Researcher: The target is a universal stress protein from Pelotomaculum sp. PtaB.Bin104, and the binder is a 75-residue minibinder.

Target sequence: MYDKILVAFDNGNQSQKALDNAIKLARSLKSKISIVTSFNISDYTLSFGEVAVRKEIEDQTRSHIEEILKSAAEKVAQEGIEVNTEILYGTPGEAIAQYAKDKNVNLIVIGSNNRNAIGRMFLGSVSNYVVHHAQRPVLVIRE

Starting design: HSVLNLKYIPDGVNVDELLEESDDSLILDVEILIRENGKEVVIPSRLLVVDERLFFEYEGKWVEIIPEEYEELNQ

In silico complex, binder last:
Amino acid sequence: MYDKILVAFDNGNQSQKALDNAIKLARSLKSKISIVTSFNISDYTLSFGEVAVRKEIEDQTRSHIEEILKSAAEKVAQEGIEVNTEILYGTPGEAIAQYAKDKNVNLIVIGSNNRNAIGRMFLGSVSNYVVHHAQRPVLVIRE
Amino acid sequence: HSVLNLKYIPDGVNVDELLEESDDSLILDVEILIRENGKEVVIPSRLLVVDERLFFEYEGKWVEIIPEEYEELNQ
Repeated sequence: MYDKILVAFDNGNQSQKALDNAIKLARSLKSKISIVTSFNISDYTLSFGEVAVRKEIEDQTRSHIEEILKSAAEKVAQEGIEVNTEILYGTPGEAIAQYAKDKNVNLIVIGSNNRNAIGRMFLGSVSNYVVHHAQRPVLVIRE
Repeated sequence: HSVLNLKYIPDGVNVDELLEESDDSLILDVEILIRENGKEVVIPSRLLVVDERLFFEYEGKWVEIIPEEYEELNQ
């Protein structure tokens, strides 16, 4: 039974396609959707030397993520699908895989983060980690 | 196209009765990632959703993905 679908979302083109496909699947499987975004503060600390500046940037970034997740959740809810959102902290691939296990997620839907423009599709570091380490079925959305 | 992560492929099942009895179904063109001879291989497939159940096409058969069994099959 596919009660719960997890979507890893960063508001990029591939994650928007991942959300659209998850909506199609959830309608057919009668599933709920969890939308998660990972946030790694270490990506923002190397350019700043003061704790106060770091905290202000972190707070602004969190607020933007919350707005993005709220907008994505509204899109899912408009389709009549039960939805929740969560911000995950730490290493993105590990956090996504662990969340899926902890919440008994039945299917993970994630974008490829494709960087190769010559017609070969490569998994980004996050999707590659999730594909190889998640203990749940993983659907990677390419184009 | 989308890629489905599959490390072990169970026996195929017949879905004809489900398809005849269901008033809705979803078919998506996908690629599946499988292991053959110790190598990861990407092959074309189809994903079928019918009667709230998920299947993929492999070697002319429909293989069901059962999430409760997936962890045991892919350990």

How does the binder sit?

Modeller: All structures and outcomes here are computed rather than measured, so real binding may differ. The binder's first strand pairs with a target strand, V3 and N5 making backbone hydrogen bonds to target V140 and V138. Binder L26, L28 and V49 cover the target helix around L25, while binder I65, P67 and Y70 lie across target Y2 and P137. Salt bridges link binder E31 to target R142, and binder E71 to target R136.

Researcher: What do S2P and V3L do to the binder?

Modeller: The modelled interaction gets stronger, and this candidate becomes the incumbent, the design that further edits build on. Proline keeps serine's contacts with target L139 and I141, perhaps stiffening the terminal loop. Leucine preserves the strand pairing and also reaches hydrophobic target M121. Either edit could be responsible.

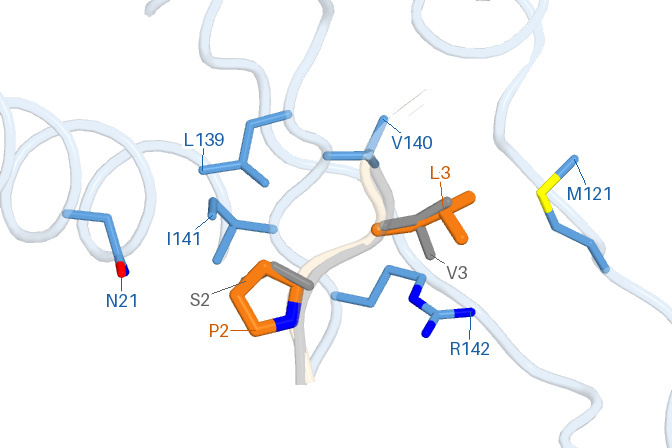
S2P and V3L, with old side chains gray, new ones orange, and target residues including M121, L139 and I141 blue. Here and below, any dashes link polar atoms that lie close in one sampled model; the text counts only contacts that most of the models share.

Researcher: How about E31K with L54V?

Modeller: That is a large predicted loss, so the incumbent stays. In the second strand, E31's salt bridge gives way to a positive lysine beside positive target R142. In the fourth, valine retains target Y2 and adds L29. Charge repulsion is the likelier cause, though the edits aren't separated.

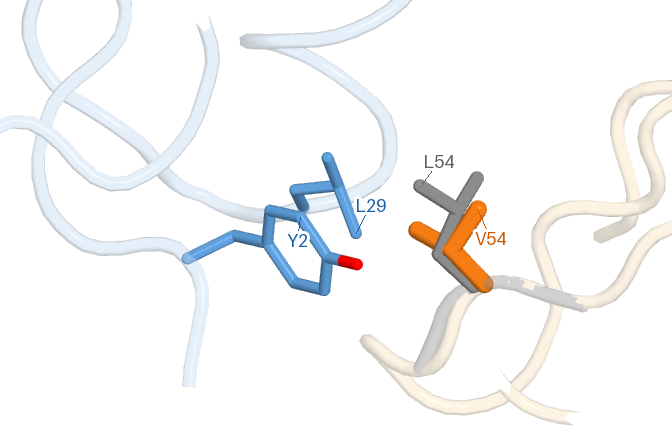
L54V beside target Y2 and L29.

Researcher: And E40K with Y70F?

Modeller: The pair is predicted to weaken binding greatly and is dropped. Lysine in the third strand still hydrogen-bonds to target H132 but no longer rests against it, and binder V42 loses target M121. Phenylalanine keeps tyrosine's contacts with the target loop from Q135 to P137. That points tentatively to the charge reversal, without clearing the missing hydroxyl.

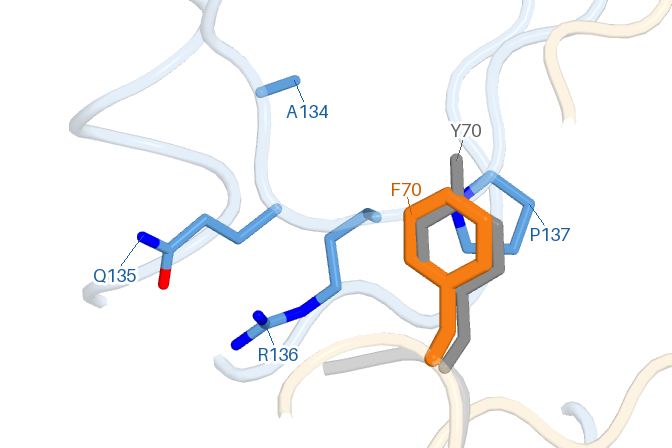
Y70F with target Q135, R136 and P137.

Researcher: What does D23E do?

Modeller: The predicted effect is neutral, and it isn't kept. Neither acid makes lasting target contact from this loop. Binder K7 loses a hydrogen bond to the backbone of target H132, apparently at little cost.

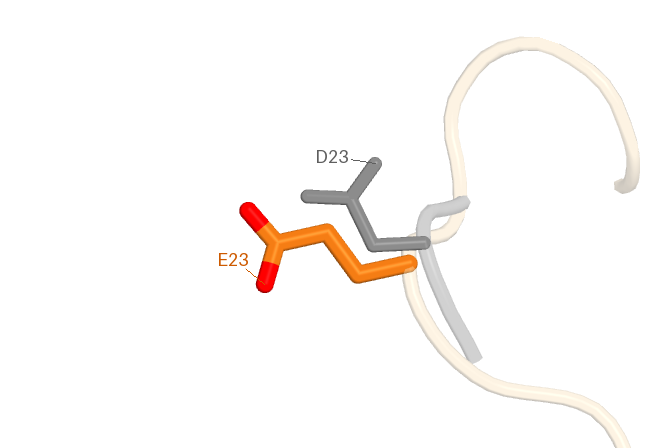
D23E, with no target residue close enough to draw.

Researcher: What about L3Y and I65L?

Modeller: The modelled interaction gets weaker, so neither is retained. Tyrosine keeps the strand pairing and leans on target V140, but gives up target M121. Leucine reproduces isoleucine's loop contacts with target Y2 and P137. The bulky ring may suit position 3 poorly, although I65L could contribute.

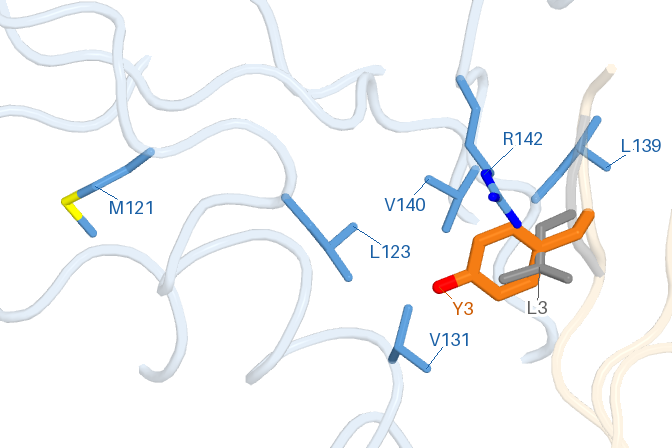
L3Y among target M121, L123, V140 and R142.

Researcher: And L6I?

Modeller: It is computed to be favorable and gives the new incumbent. Neither side chain at this loop position steadily touches the target. Nearby, binder N5 gains contact with target P137, and binder K7 shifts its hydrogen bond from the backbone of target H132 to A134. Isoleucine branches closer to the backbone and may reposition its neighbors.

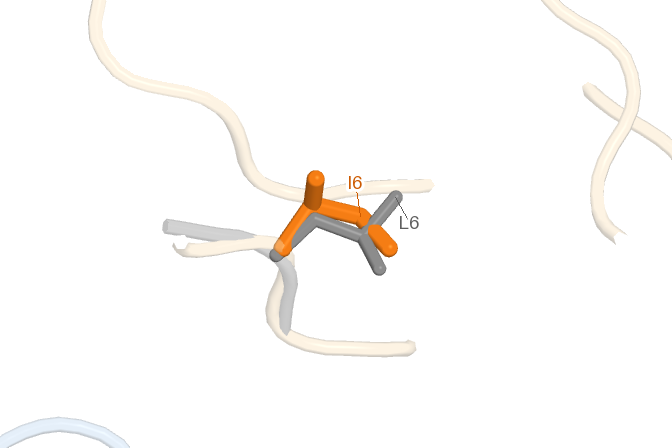
L6I, with no target residue within drawing range.

Researcher: What happens with L4D and L54A?

Modeller: The predicted effect is strongly negative, and the incumbent stands. Binder L4, in the first strand, lies against target L139, and binder L54 against target Y2. The edited binder cannot be placed reliably, so its contacts are unknown. A charge beside a hydrophobic residue and a truncated side chain could each hurt.

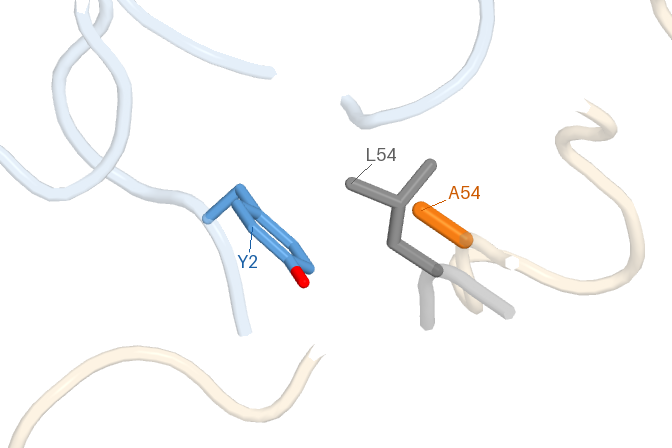
L54A near target Y2.

Researcher: How does L4I with E52G fare?

Modeller: This is a predicted gain, and both edits carry forward. Isoleucine only grazes target V138 and L139. Loop residue E52 rests on target L29 and K30, whereas glycine just brushes target Y2, S28 and L29. With lighter contacts at both sites, the benefit may be indirect: binder N5 gains a hydrogen bond to the backbone of target R136, and binder Y70 regains target Q135. Neither edit can take sole credit.

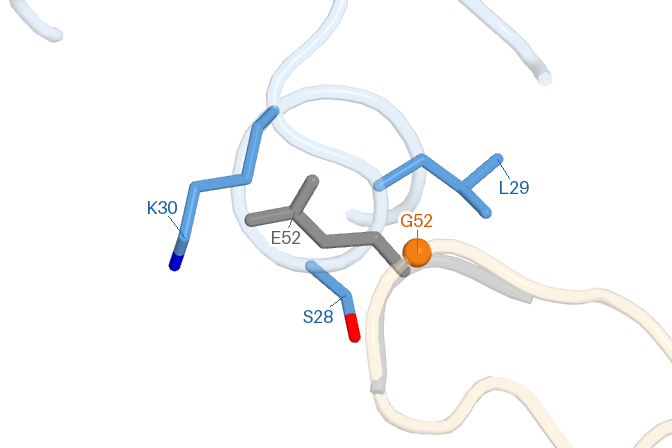
E52G beside target S28, L29 and K30.

Researcher: What about H1Q?

Modeller: Predicted binding is about the same, so histidine stays. This terminal residue hydrogen-bonds to target R142 through its backbone, which glutamine does equally.

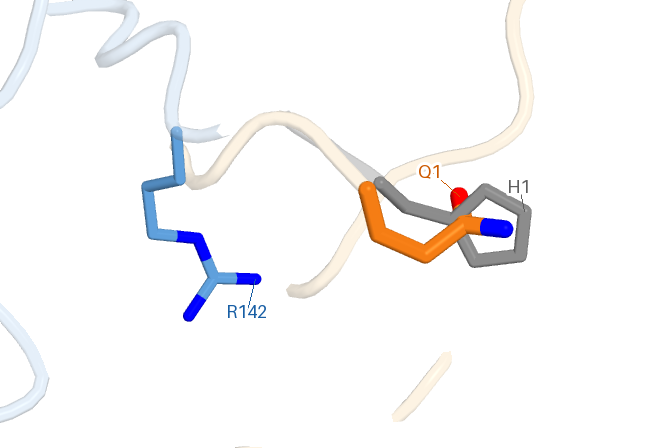
H1Q next to target R142.

Researcher: And P67L?

Modeller: It is computed to be neutral and isn't adopted. Leucine keeps this loop on target Y2 and P137 but loses N106. Binder I65's backbone hydrogen bond to target Y2 disappears, while binder D24 gains one to target S28, possibly compensating.

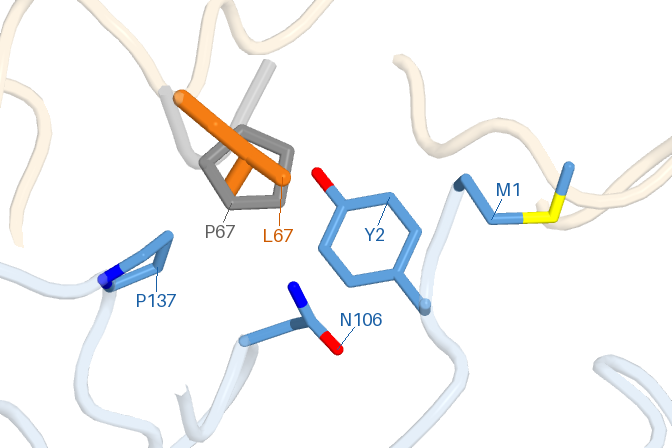
P67L with target Y2, N106 and P137.

Researcher: What do D51G and L54M do together?

Modeller: The modelled interaction hardly changes, and the incumbent remains. Loop position 51 has no stable target contact either way. Flexible methionine retains target Y2 and extends to L107, but binder N5 loses its hold on target R136 and P137.

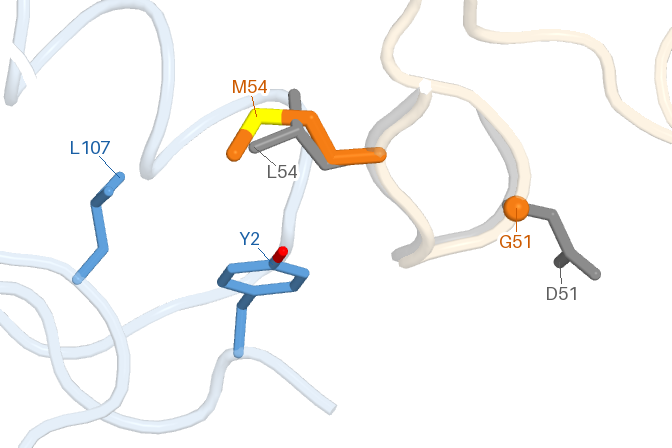
D51G and L54M, shown with target Y2 and L107.

Researcher: How about V49W?

Modeller: That is computed to be unfavorable, so valine stays. From the third strand, valine meets target S28 and L29. Tryptophan keeps target L29 and reaches L25 and L107, but leaves S28, and binder N5 loses its bond to target R136. That bond also disappears in neutral candidates, so awkward bulk against the helix seems a better explanation.

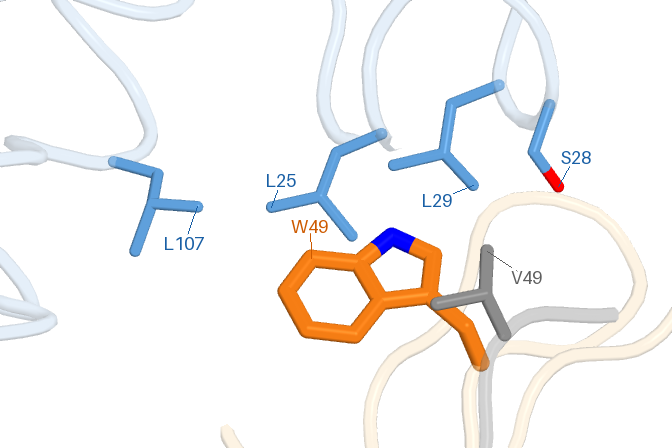
V49W among target L25, S28, L29 and L107.

Researcher: And L28M?

Modeller: There is no clear predicted gain or loss, and it is set aside. In the incumbent, this second-strand leucine only skims target K24 and L25. Methionine touches target N21 and L25 just as lightly.

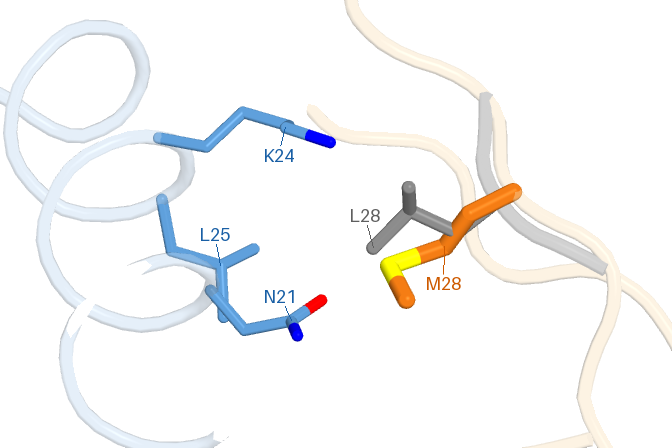
L28M near target N21, K24 and L25.

Researcher: What does reverting with L3V do?

Modeller: Predicted binding holds level, and leucine remains. Valine keeps the backbone bond to target V140 and the contact with R142, exchanging target L123 for M121. This hints that S2P mattered more in the earlier pair, though the surrounding design has since changed.

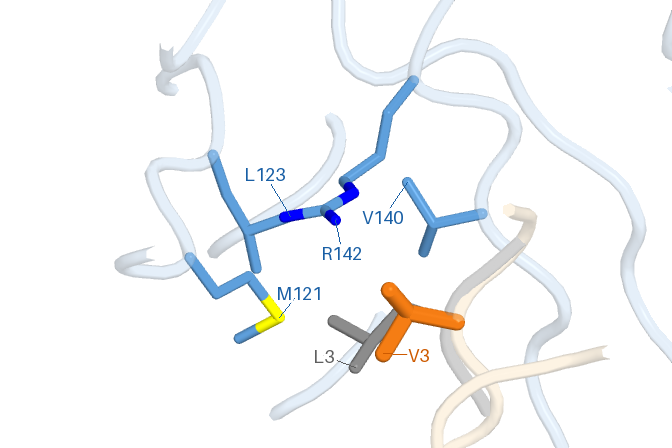
L3V with target M121, L123, V140 and R142.

Researcher: What about I43K?

Modeller: The predicted effect is negligible, so it isn't carried forward. Neither residue at this third-strand position steadily contacts the target, which may be why a new charge is tolerated.

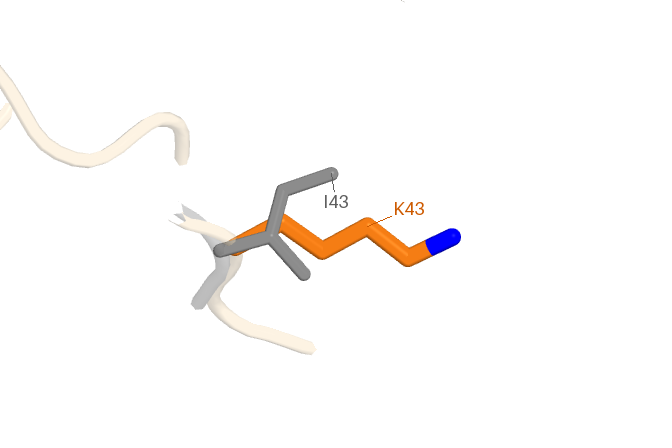
I43K, with no target residue near enough to show.

Researcher: And K7L with L54M?

Modeller: The candidate is computed to be level with the incumbent, which stays. Loop residue K7 has no persistent target partner in this design, and leucine merely brushes target Q135. Methionine again adds target L107 to Y2 without evident benefit.

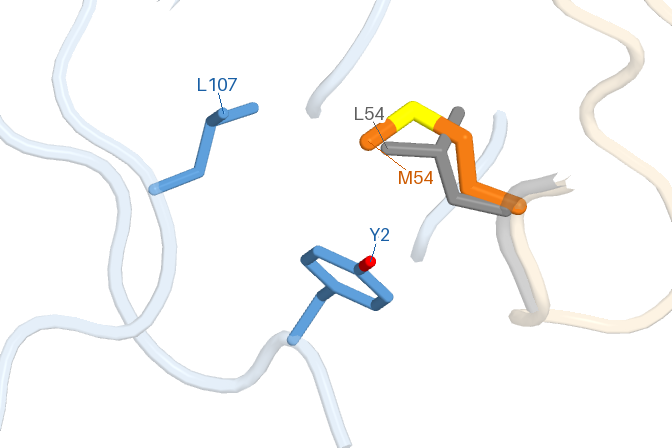
L54M beside target Y2 and L107.

Researcher: How about D23E with L54M?

Modeller: The modelled interaction is essentially unchanged, and neither edit is kept. Position 23 still lacks a steady partner. Methionine reaches target L107 while binder N5 loses target R136 and P137, possibly an even trade.

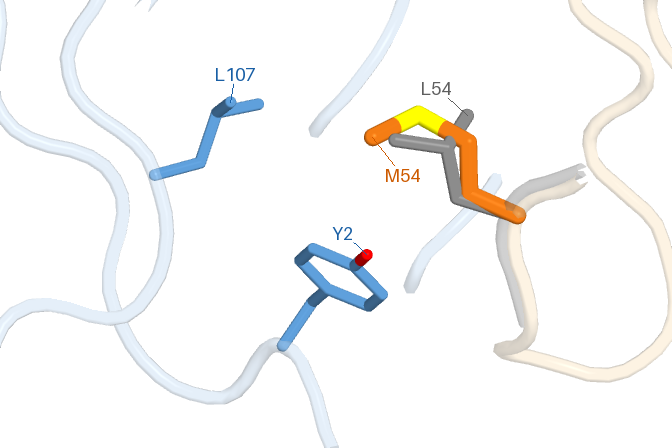
L54M with target Y2 and L107 alongside.

Researcher: What does E68L do?

Modeller: It is predicted to leave binding about the same, so glutamate stays. This loop residue makes only glancing contact with target M1 and N106, and leucine finds no lasting partner, so there seems little to lose.

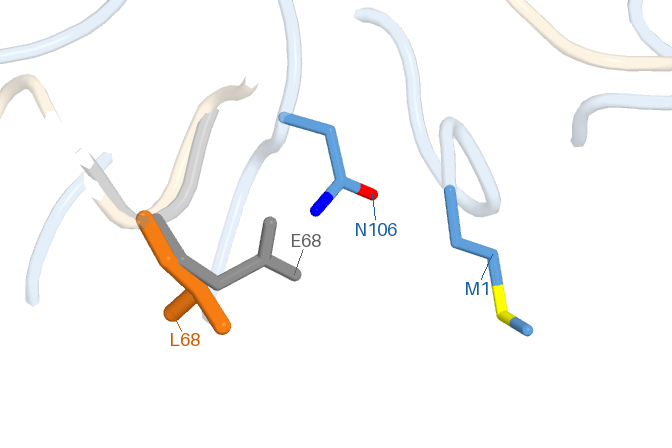
E68L near target M1 and N106.

Researcher: And L3N with N5H?

Modeller: The modelled interaction gets much weaker, and the candidate is discarded. Polar asparagine at position 3 keeps the bond to target V140 but trades target L123 and R142 for M121. Histidine at position 5 retains target V131 and touches H132, but loses the hydrogen bonds to target R136 and V138, including the strand pairing. Its ring probably cannot replace asparagine's compact amide, though L3N may share the blame.

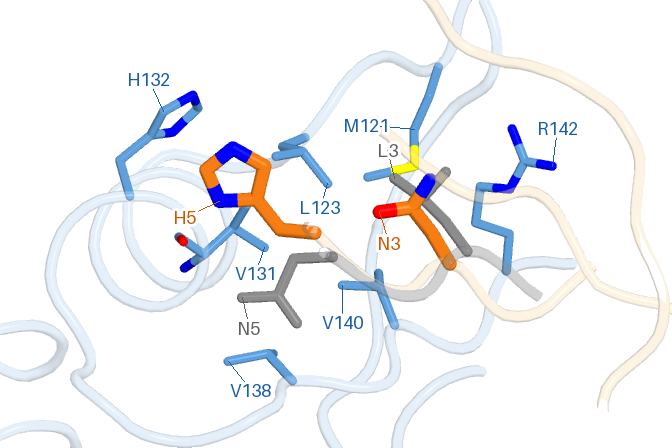
L3N and N5H with target M121, V131, H132, V138 and V140.

Researcher: Which design comes out best overall?

Modeller: The incumbent carrying S2P, V3L, L4I, L6I and E52G. It shows a large predicted gain over the start, with a confidently modelled interface.

Final design: HPLINIKYIPDGVNVDELLEESDDSLILDVEILIRENGKEVVIPSRLLVVDGRLFFEYEGKWVEIIPEEYEELNQ

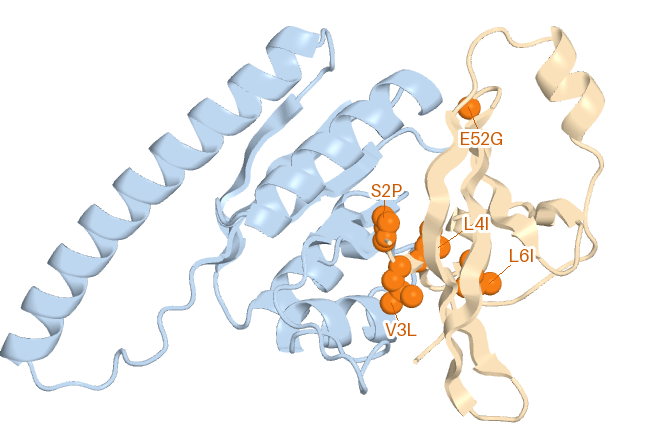
The final complex, with the target pale blue, the binder pale orange and side chains that differ from the start as orange spheres.

Researcher: What does this target want from a binder?

Modeller: The predictions favor a strand paired with target V138 and V140, preceded by proline at binder position 2. They favor leucine or valine at 3, isoleucine at 4 and 6, and asparagine at 5 to hydrogen-bond with the target backbone. Around that strand, the best design holds glutamates at 31, 40 and 71, facing target R142, H132 and R136 respectively. It has compact V49 against the target helix, glycine at 52, leucine at 54 on target Y2, with methionine tolerated, and I65 and Y70 on target P137.

The predictions argue against tryptophan at binder position 49. From paired edits only, they also caution against lysine at 31 or 40, tyrosine or asparagine at 3, aspartate at 4, histidine at 5 and alanine at 54. Reaching extra hydrophobic residues on the target does not by itself ensure a predicted gain.